The surface that this binder covers belongs to the addiction module toxin RelE from Bifidobacterium. It combines greasy patches on strands and helices with charged residues around them, so a binder there meets both oily and polar neighbors. The binder is a nanobody, which reaches the target mainly through its three loops, CDR1, CDR2 and CDR3. Residues are numbered sequentially along each chain, not by an antibody scheme.

Target, the RelE toxin: MNSELRRIAFTPEYLQDLKRLKKKHVDVHAIDAAVRAIMQRETSLLATKYRDHALGGQWRGFRELHISGDWLLIYCINDDALTLVLTRTGSHDRLLSSRVDARTIRGYRRL

Starting nanobody: QVQLQESGGGLVQAGGSLRLSCVASGRTVSELFTVWFRQAPGKERKFVAAIWDGYTSYAESVKGRFTISRDNAKNTVHLQMNSLKPEDTAVYYCHSYGISEAEEYWGKGTQVTVSS

Structure prediction before any mutation:
Amino acid sequence: MNSELRRIAFTPEYLQDLKRLKKKHVDVHAIDAAVRAIMQRETSLLATKYRDHALGGQWRGFRELHISGDWLLIYCINDDALTLVLTRTGSHDRLLSSRVDARTIRGYRRL
Amino acid sequence: QVQLQESGGGLVQAGGSLRLSCVASGRTVSELFTVWFRQAPGKERKFVAAIWDGYTSYAESVKGRFTISRDNAKNTVHLQMNSLKPEDTAVYYCHSYGISEAEEYWGKGTQVTVSS
Repeated sequence: MNSELRRIAFTPEYLQDLKRLKKKHVDVHAIDAAVRAIMQRETSLLATKYRDHALGGQWRGFRELHISGDWLLIYCINDDALTLVLTRTGSHDRLLSSRVDARTIRGYRRL
Repeated sequence: QVQLQESGGGLVQAGGSLRLSCVASGRTVSELFTVWFRQAPGKERKFVAAIWDGYTSYAESVKGRFTISRDNAKNTVHLQMNSLKPEDTAVYYCHSYGISEAEEYWGKGTQVTVSS
């Protein structure tokens, strides 16, 4: 069933990331189309336009896609709760310089 | 500031119909991911139906009986409830997400009571 996700969750880091992007006058509405593609399970669009792929290491179980250029969205899907968890968004360099505790990251998978 | 207001609840006999409305203000409803939840007394809140940009989803217990839709001109999301059963009795809430705002909005709820 292609419309089974029923809830969206936002991590505290996602909220902070959005505040930063808005301060820089980035048009954050571009996130909406990418989230819609995830919710609709548009696998081809995700793989091509968004270069969506699985993450490893401490981010195992998470995926990232490219909104445009260097602008990333990190997310996961909690299948038990039918929930899309929007975890982080921003430039590759910004997200790499951030430190997030592994226990905190693991907890987001259950949101 | 975004506000949601539900209406259309009431008393109805089993087999009857009601149409719920969720009117949004402060945002265009077409930009929102909107969900109807319901909560019976002493029970946890449960998913009923969702709509976003023409895409819809339903709980199995209401599939075929309920229809969610959007009227952009009136900035309203509707829930058409047919073939109502006593187990559909609950307070119905509309709930919306602003994704690029990382915000959630709730209405105050509307009571639906289905008598046997």

The poses and the effects on binding described here all come from computation; they are best read as a model's reasonable guesses, since nothing was measured.

In the starting pose, binder F33 (CDR1) and W52 (CDR2) lay against target M39, with F33 also on R6 and I8, and W52 on V35 and R36. In CDR3, binder Y97, I99 and A102 all packed on target F10. Binder D53 (CDR2) formed a salt bridge with target R36. Each design below was compared with the reference, meaning the best design so far.

## Design 1: Y97Q and E103S

Per the run, Y97Q with E103S appeared to boost predicted binding, and both substitutions were carried into the reference. Binder Y97, in CDR3, had packed on target R7, I8 and F10; Q97 instead made a side-chain hydrogen bond to the backbone of I8. E103, also in CDR3, had only grazed F10, and S103 touched nothing steadily. Nearby, binder Y55 gained a side-chain hydrogen bond to the backbone of target L5. Polar glutamine may suit the exposed backbone at I8, but the two substitutions were not separated.

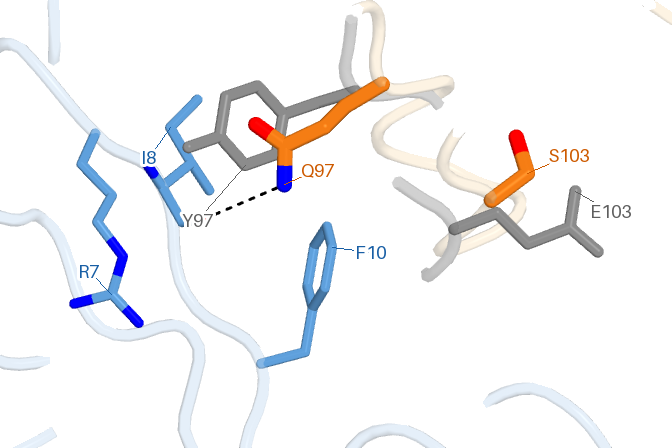
Y97Q and E103S in close-up, with the old side chains in gray, the new ones in orange and target residues R7, I8 and F10 in blue. These views use one predicted model apiece and draw its polar contacts as dashes; the discussion ignores those that don't recur across predictions.

## Design 2: D53G

In comparison to the reference, the binder carrying D53G showed a predicted gain in affinity for the target, and G53 was carried forward. The salt bridge between binder D53 and target R36 had already gone from the reference, where D53 merely brushed R36. G53, with no side chain, made no steady contact. The contacts do not explain the gain; they show only that little was left to lose.

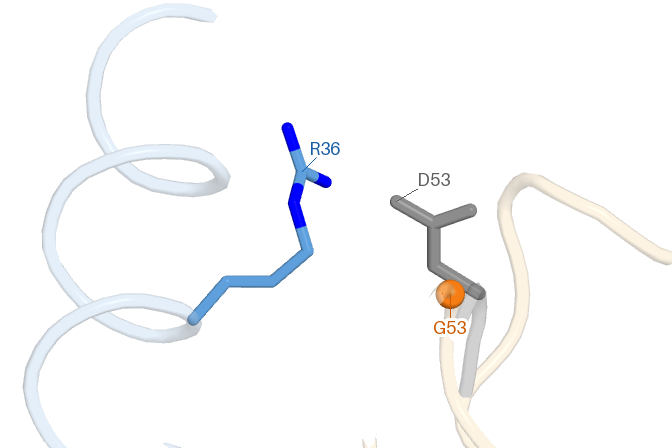
D53G in CDR2, shown with target residue R36.

## Design 3: F33P and Y55S

Entry for the F33P, Y55S variant of this binder. Verdict: a severely impaired binder, by prediction, so the reference stayed as it was. Binder F33 had packed on target R6, R7, I8 and M39, while Y55 packed on M39 and Q40 and hydrogen-bonded to the backbone of L5. The model gave no trustworthy pose for the variant, so its new contacts cannot be read. Both substitutions removed an aromatic ring, a likely cost, though the share of each is unknown.

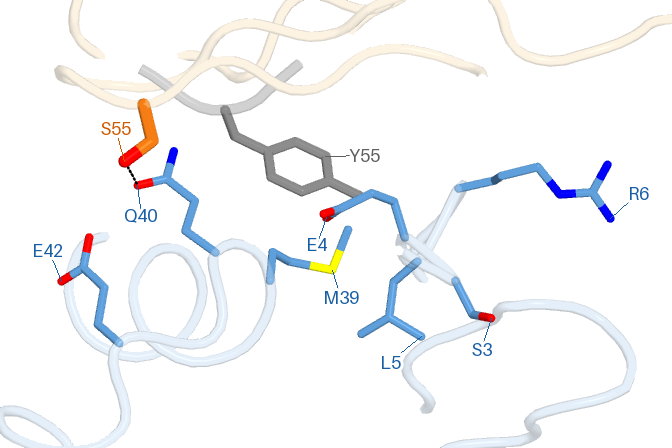
Y55S in CDR2, shown with target residues S3, E4, L5, R6, M39, Q40 and E42.

## Design 4: I99Y

Introduced into this binder, I99Y was a major setback for predicted binding, and I99 was retained. In CDR3, I99 had packed on target I8, F10 and V35. The larger Y99 kept V35 but left I8 and F10, packing on D32, R36 and M39 instead. Binder Y55 also lost its hydrogen bond to the backbone of L5, and S100 lost its backbone hydrogen bond to D32. Tyrosine was probably too bulky for the place isoleucine had filled.

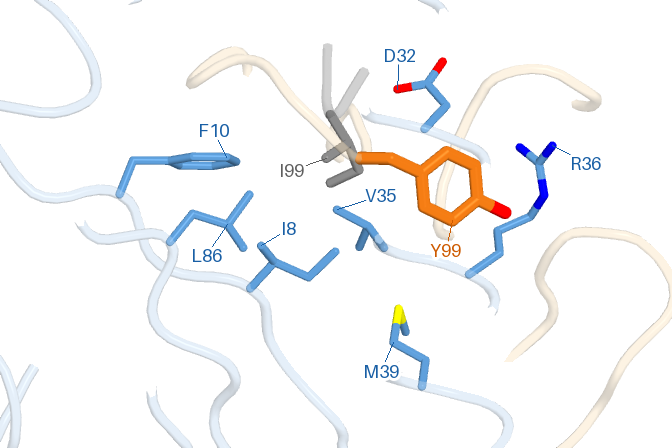
I99Y in CDR3, shown with target residues I8, F10, D32, V35, R36, M39 and L86.

## Design 5: W52Y and G98V

For binding to the target, W52Y with G98V was predicted to be beneficial, and both entered the reference. In CDR2, Y52 kept the packing of W52 on target I8, V35, R36 and M39, giving up only D32. Neither G98 nor V98, in CDR3, touched the target steadily. Elsewhere, the backbone of binder G54 gained a hydrogen bond to target Q40, and binder E101 formed a salt bridge with target K22. That pairing of opposite charges may have helped, but the run does not show which substitution mattered.

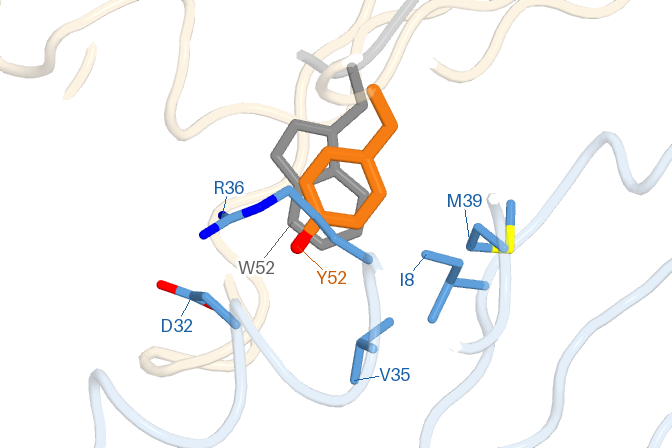
W52Y in CDR2, shown with target residues I8, D32, V35, R36 and M39.

## Design 6: Y52I and A59Y

Quick pass on Y52I with A59Y: it seemed binding-neutral in the prediction, and neither was adopted. The smaller I52 still packed on target R36 and M39 but lost I8 and V35. At the edge of CDR2, Y59 grazed target R6 much as A59 had. Other contacts shifted both ways: the backbone of binder I99 gained a hydrogen bond to target Y14, while its side chain lost F10. Such gains and losses may have roughly cancelled.

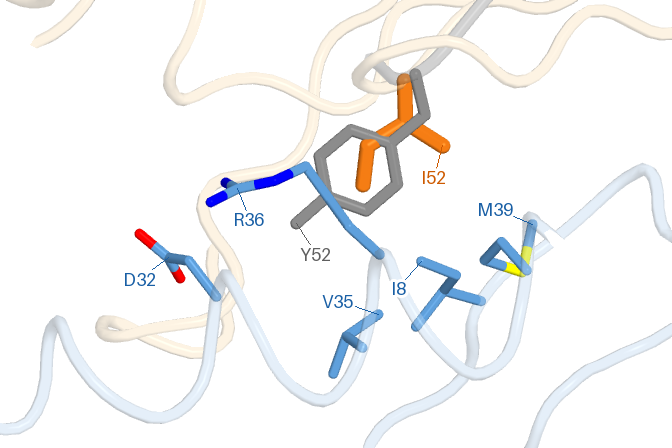
Y52I in CDR2, shown with target residues I8, D32, V35, R36 and M39.

## Design 7: S57N

Per the run, S57N appeared to be neutral for predicted binding, so S57 stayed. In CDR2, S57 packed on target E4 and hydrogen-bonded both to E4 and to the backbone of L5. N57 kept the packing, and its side chain bonded to the backbones of E4 and L5. One small polar side chain had replaced another, which plausibly explains the similar result.

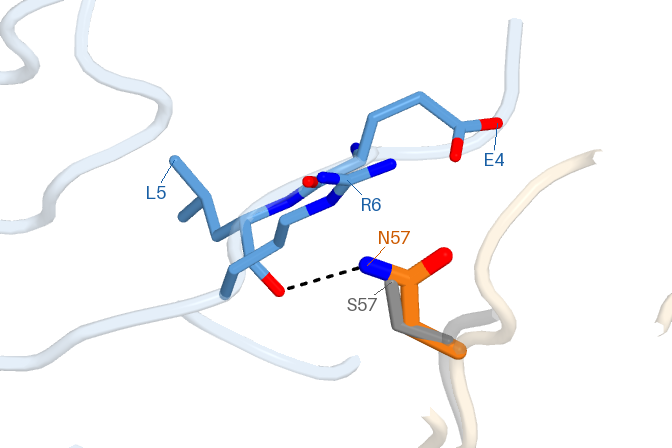
S57N in CDR2, shown with target residues E4, L5 and R6.

## Design 8: T56K and S100D

In comparison to the reference, the binder carrying T56K and S100D showed a large predicted loss of affinity for the target; neither was kept. Binder T56, in CDR2, had only skimmed target E4. S100, in CDR3, packed on target V28 and hydrogen-bonded to D32 through both backbone and side chain. No reliable pose emerged for the variant. An aspartate placed near target D32 would set two negative charges together, a possible cause, but T56K came along with it.

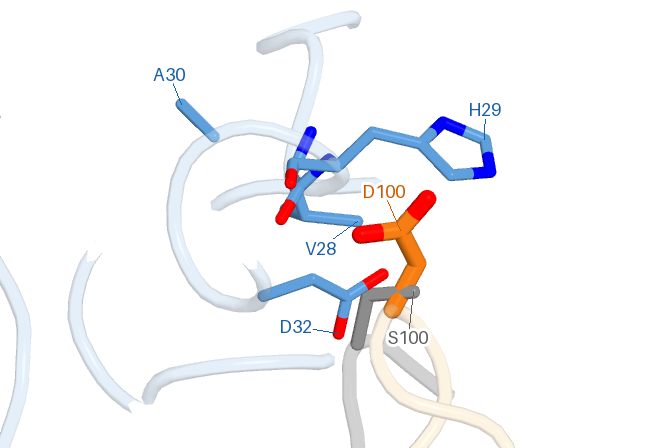
S100D in CDR3, with the variant laid onto the earlier design's pose, shown with target residues V28, H29, A30 and D32.

## Design 9: Y55G and Q97E

Entry for the Y55G, Q97E variant of this binder. Verdict: a much impaired binder, as modelled, and the reference was unchanged. Binder Y55 had packed on target M39 and Q40, with hydrogen bonds to Q40 and the L5 backbone; G55 scarcely met Q40. E97 packed on target I8 but lost the hydrogen bond Q97 had made to its backbone. The missing tyrosine ring is a likely part of the cost, though Q97E may have contributed.

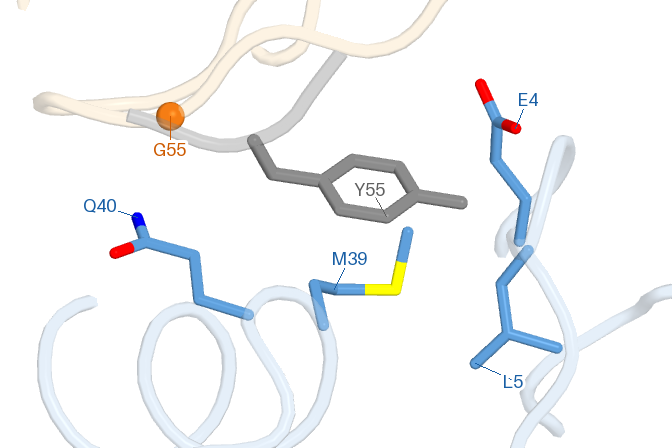
Y55G in CDR2, shown with target residues E4, L5, M39 and Q40.

## Design 10: I99V and S100A

Introduced into this binder, I99V with S100A was a neutral change for predicted binding, and neither was carried forward. V99 still packed on target V35 and gained a backbone hydrogen bond to Y14, but lost I8 and F10. A100 gave up the side-chain hydrogen bond to target D32 while keeping the backbone one and the packing on V28. Valine is greasy like isoleucine and slightly smaller, so it may have been easy to accommodate.

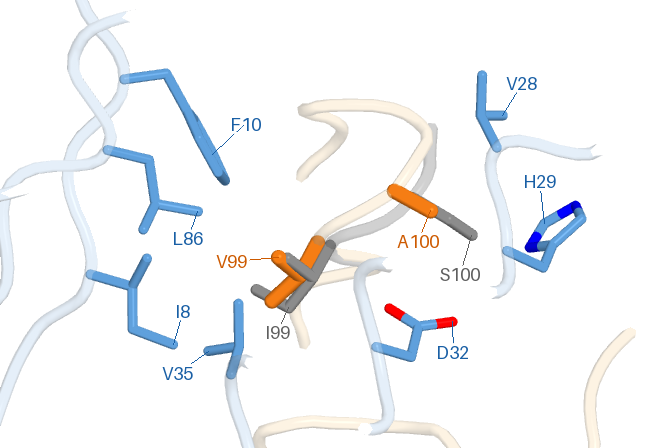
I99V and S100A in CDR3, shown with target residues I8, F10, V28, H29, D32, V35 and L86.

## Design 11: F33M and S100D

For binding to the target, F33M with S100D was predicted to be strongly detrimental, and the reference kept F33 and S100. F33 had packed on target R6, R7, I8 and M39, and S100 had bonded to D32. Again the model offered no pose to rely on. Methionine is greasy but lacks a ring, and aspartate adds a negative charge near D32; either could have done the damage.

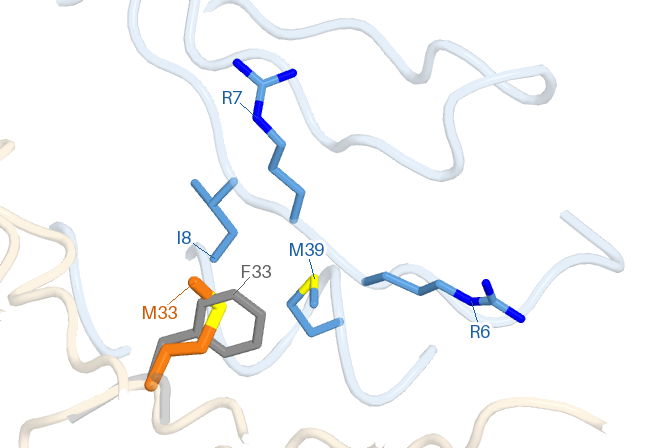
F33M in CDR1, with the variant laid onto the earlier design's pose, shown with target residues R6, R7, I8 and M39.

## Design 12: Y58R and A102Y

Quick pass on Y58R with A102Y: it seemed to hurt predicted binding, and neither was adopted. Binder Y58, in CDR2, had made a backbone hydrogen bond to target E4; R58 only brushed E4 and R6. In CDR3, Y102 kept the packing of A102 on target F10 and added L15. The salt bridge between binder E101 and target K22 disappeared, a plausible cost, but the effects of the two substitutions cannot be separated.

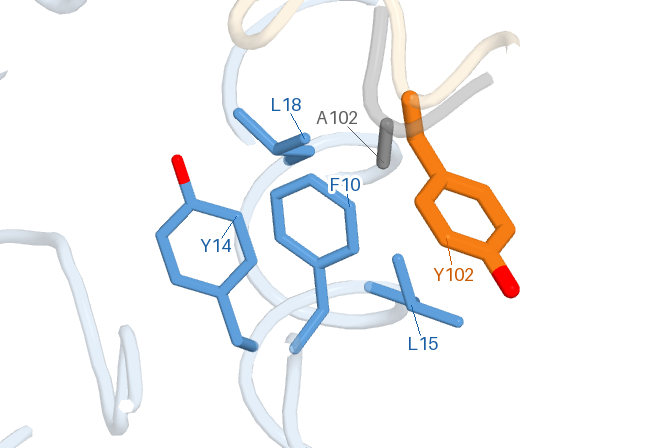
A102Y in CDR3, shown with target residues F10, Y14, L15 and L18.

## Design 13: T56I

Per the run, T56I appeared to be neutral for predicted binding, and T56 remained. T56 had barely met target E4, and I56 made no steady contact. Binder S57 lost its hydrogen bond to the backbone of L5. With so little contact at position 56 to begin with, a small effect is unsurprising.

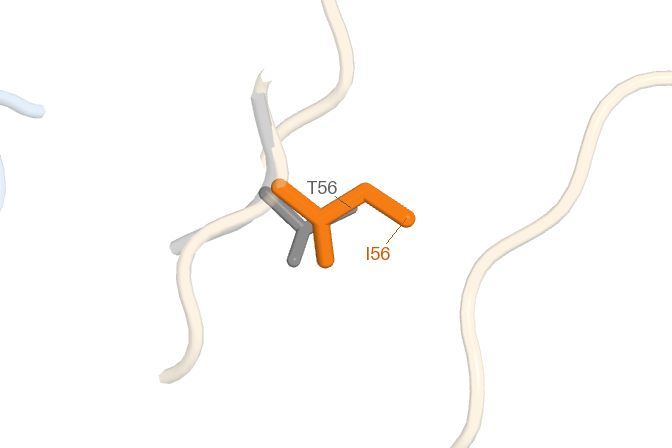
T56I in CDR2, with no target residue close enough to be drawn.

## Design 14: G54I and S57G

In comparison to the reference, the binder carrying G54I and S57G showed no predicted change in affinity for the target, and both were left out. I54 kept the backbone hydrogen bond to target Q40 and also packed on that residue. G57, lacking a side chain, lost the hydrogen bonds S57 had made to E4 and the L5 backbone. Those bonds may have counted for little, or I54 may have made up for them.

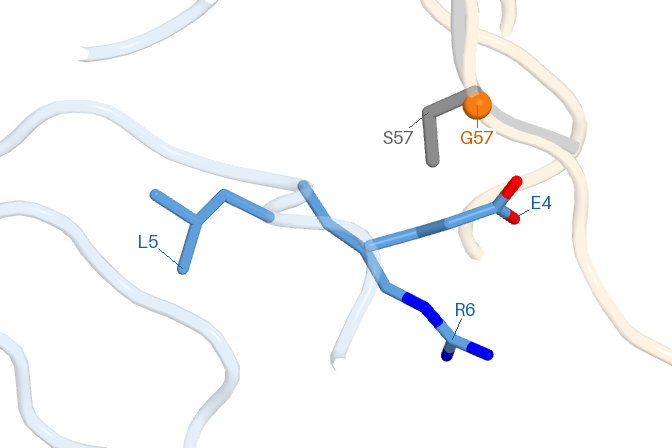
S57G in CDR2, shown with target residues E4, L5 and R6.

## Design 15: S57K

Entry for the S57K variant of this binder. Verdict: an impaired binder, by prediction, and S57 was retained. K57 still packed on target E4 but made neither of the hydrogen bonds of S57. Binder K63, in the framework, lost its salt bridge with E4, and S100 lost its side-chain hydrogen bond to D32. A second positive charge near E4 may have interfered with K63.

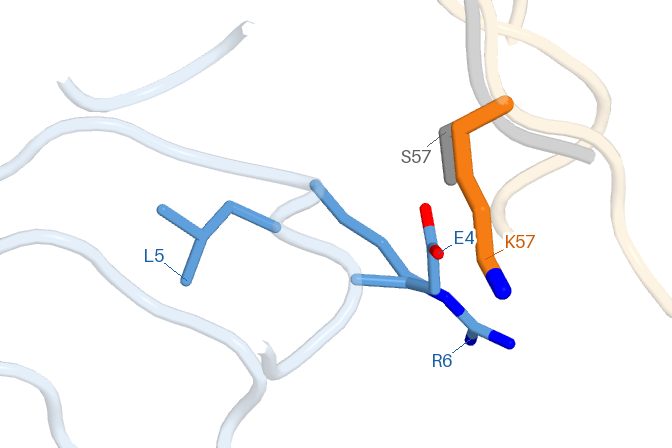
S57K in CDR2, shown with target residues E4, L5 and R6.

## Design 16: R27I and F33W

Introduced into this binder, R27I with F33W was a neutral change for predicted binding, and the reference kept R27 and F33. W33 packed on the same target residues as F33: R6, R7, I8 and M39. R27, also in CDR1, had only grazed target H29, and I27 lost even that. One large aromatic probably stood in well for another at position 33.

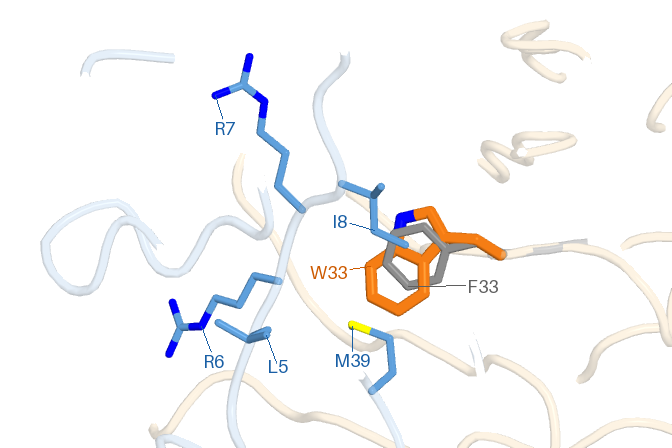
F33W in CDR1, shown with target residues L5, R6, R7, I8 and M39.

## Design 17: A102W

For binding to the target, A102W was predicted to be highly detrimental, and A102 stayed. W102 packed on target F10, as A102 had, and added L15. More contact therefore did not mean a better prediction. The likeliest reason is size: tryptophan is far larger than alanine and may have strained the fit.

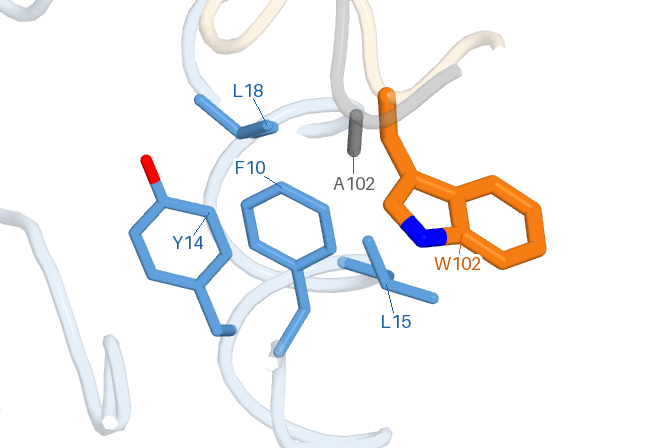
A102W in CDR3, shown with target residues F10, Y14, L15 and L18.

## The best design

The best design overall was the reference set by Design 5, carrying Y97Q, E103S, D53G, W52Y and G98V. It was predicted to bind far better than the starting nanobody.

Final nanobody: QVQLQESGGGLVQAGGSLRLSCVASGRTVSELFTVWFRQAPGKERKFVAAIYGGYTSYAESVKGRFTISRDNAKNTVHLQMNSLKPEDTAVYYCHSQVISEASEYWGKGTQVTVSS

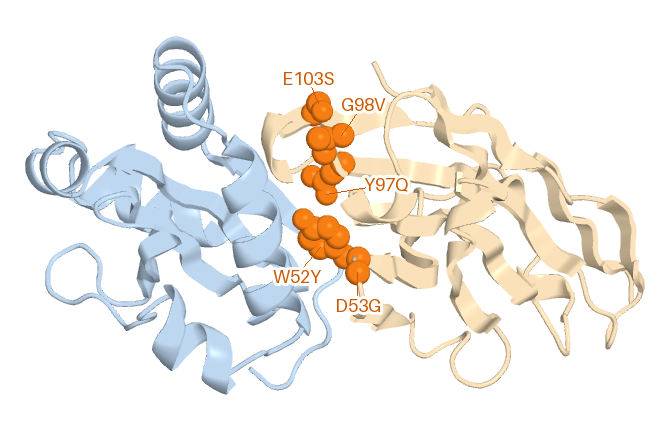
The whole final complex, with the target in pale blue, the binder in pale orange and the side chains that differ from the start as orange spheres.

## What this target wants from a binder

The predictions favor a large aromatic at binder position 33, over target R6, R7, I8 and M39. Tryptophan matched phenylalanine there, while proline and methionine appeared only in failing pairs. They also favor tyrosine at 55, which reaches L5, M39 and Q40; serine and glycine both accompanied large losses, though never alone. Position 52 was more tolerant: tyrosine came in with a gain, and isoleucine held level in a pair.

In CDR3, position 99 favors a mid-sized greasy side chain facing I8, F10 and V35. Isoleucine served well, valine was tolerated in a pair, and tyrosine was much worse. Position 102 favors small alanine: tryptophan alone was very costly, and tyrosine lost ground alongside Y58R. Glutamine at 97 suits the I8 backbone in the model, though its gain came with E103S.

Around the edges, charge deserves care. Position 57 accepted small, uncharged residues near E4, but lysine was worse. Aspartate at 100, near D32, is best avoided, although both of its failures involved a second substitution. At 53, glycine was favored over aspartate despite the nearby R36, a reminder that an apparent charge match need not improve the prediction.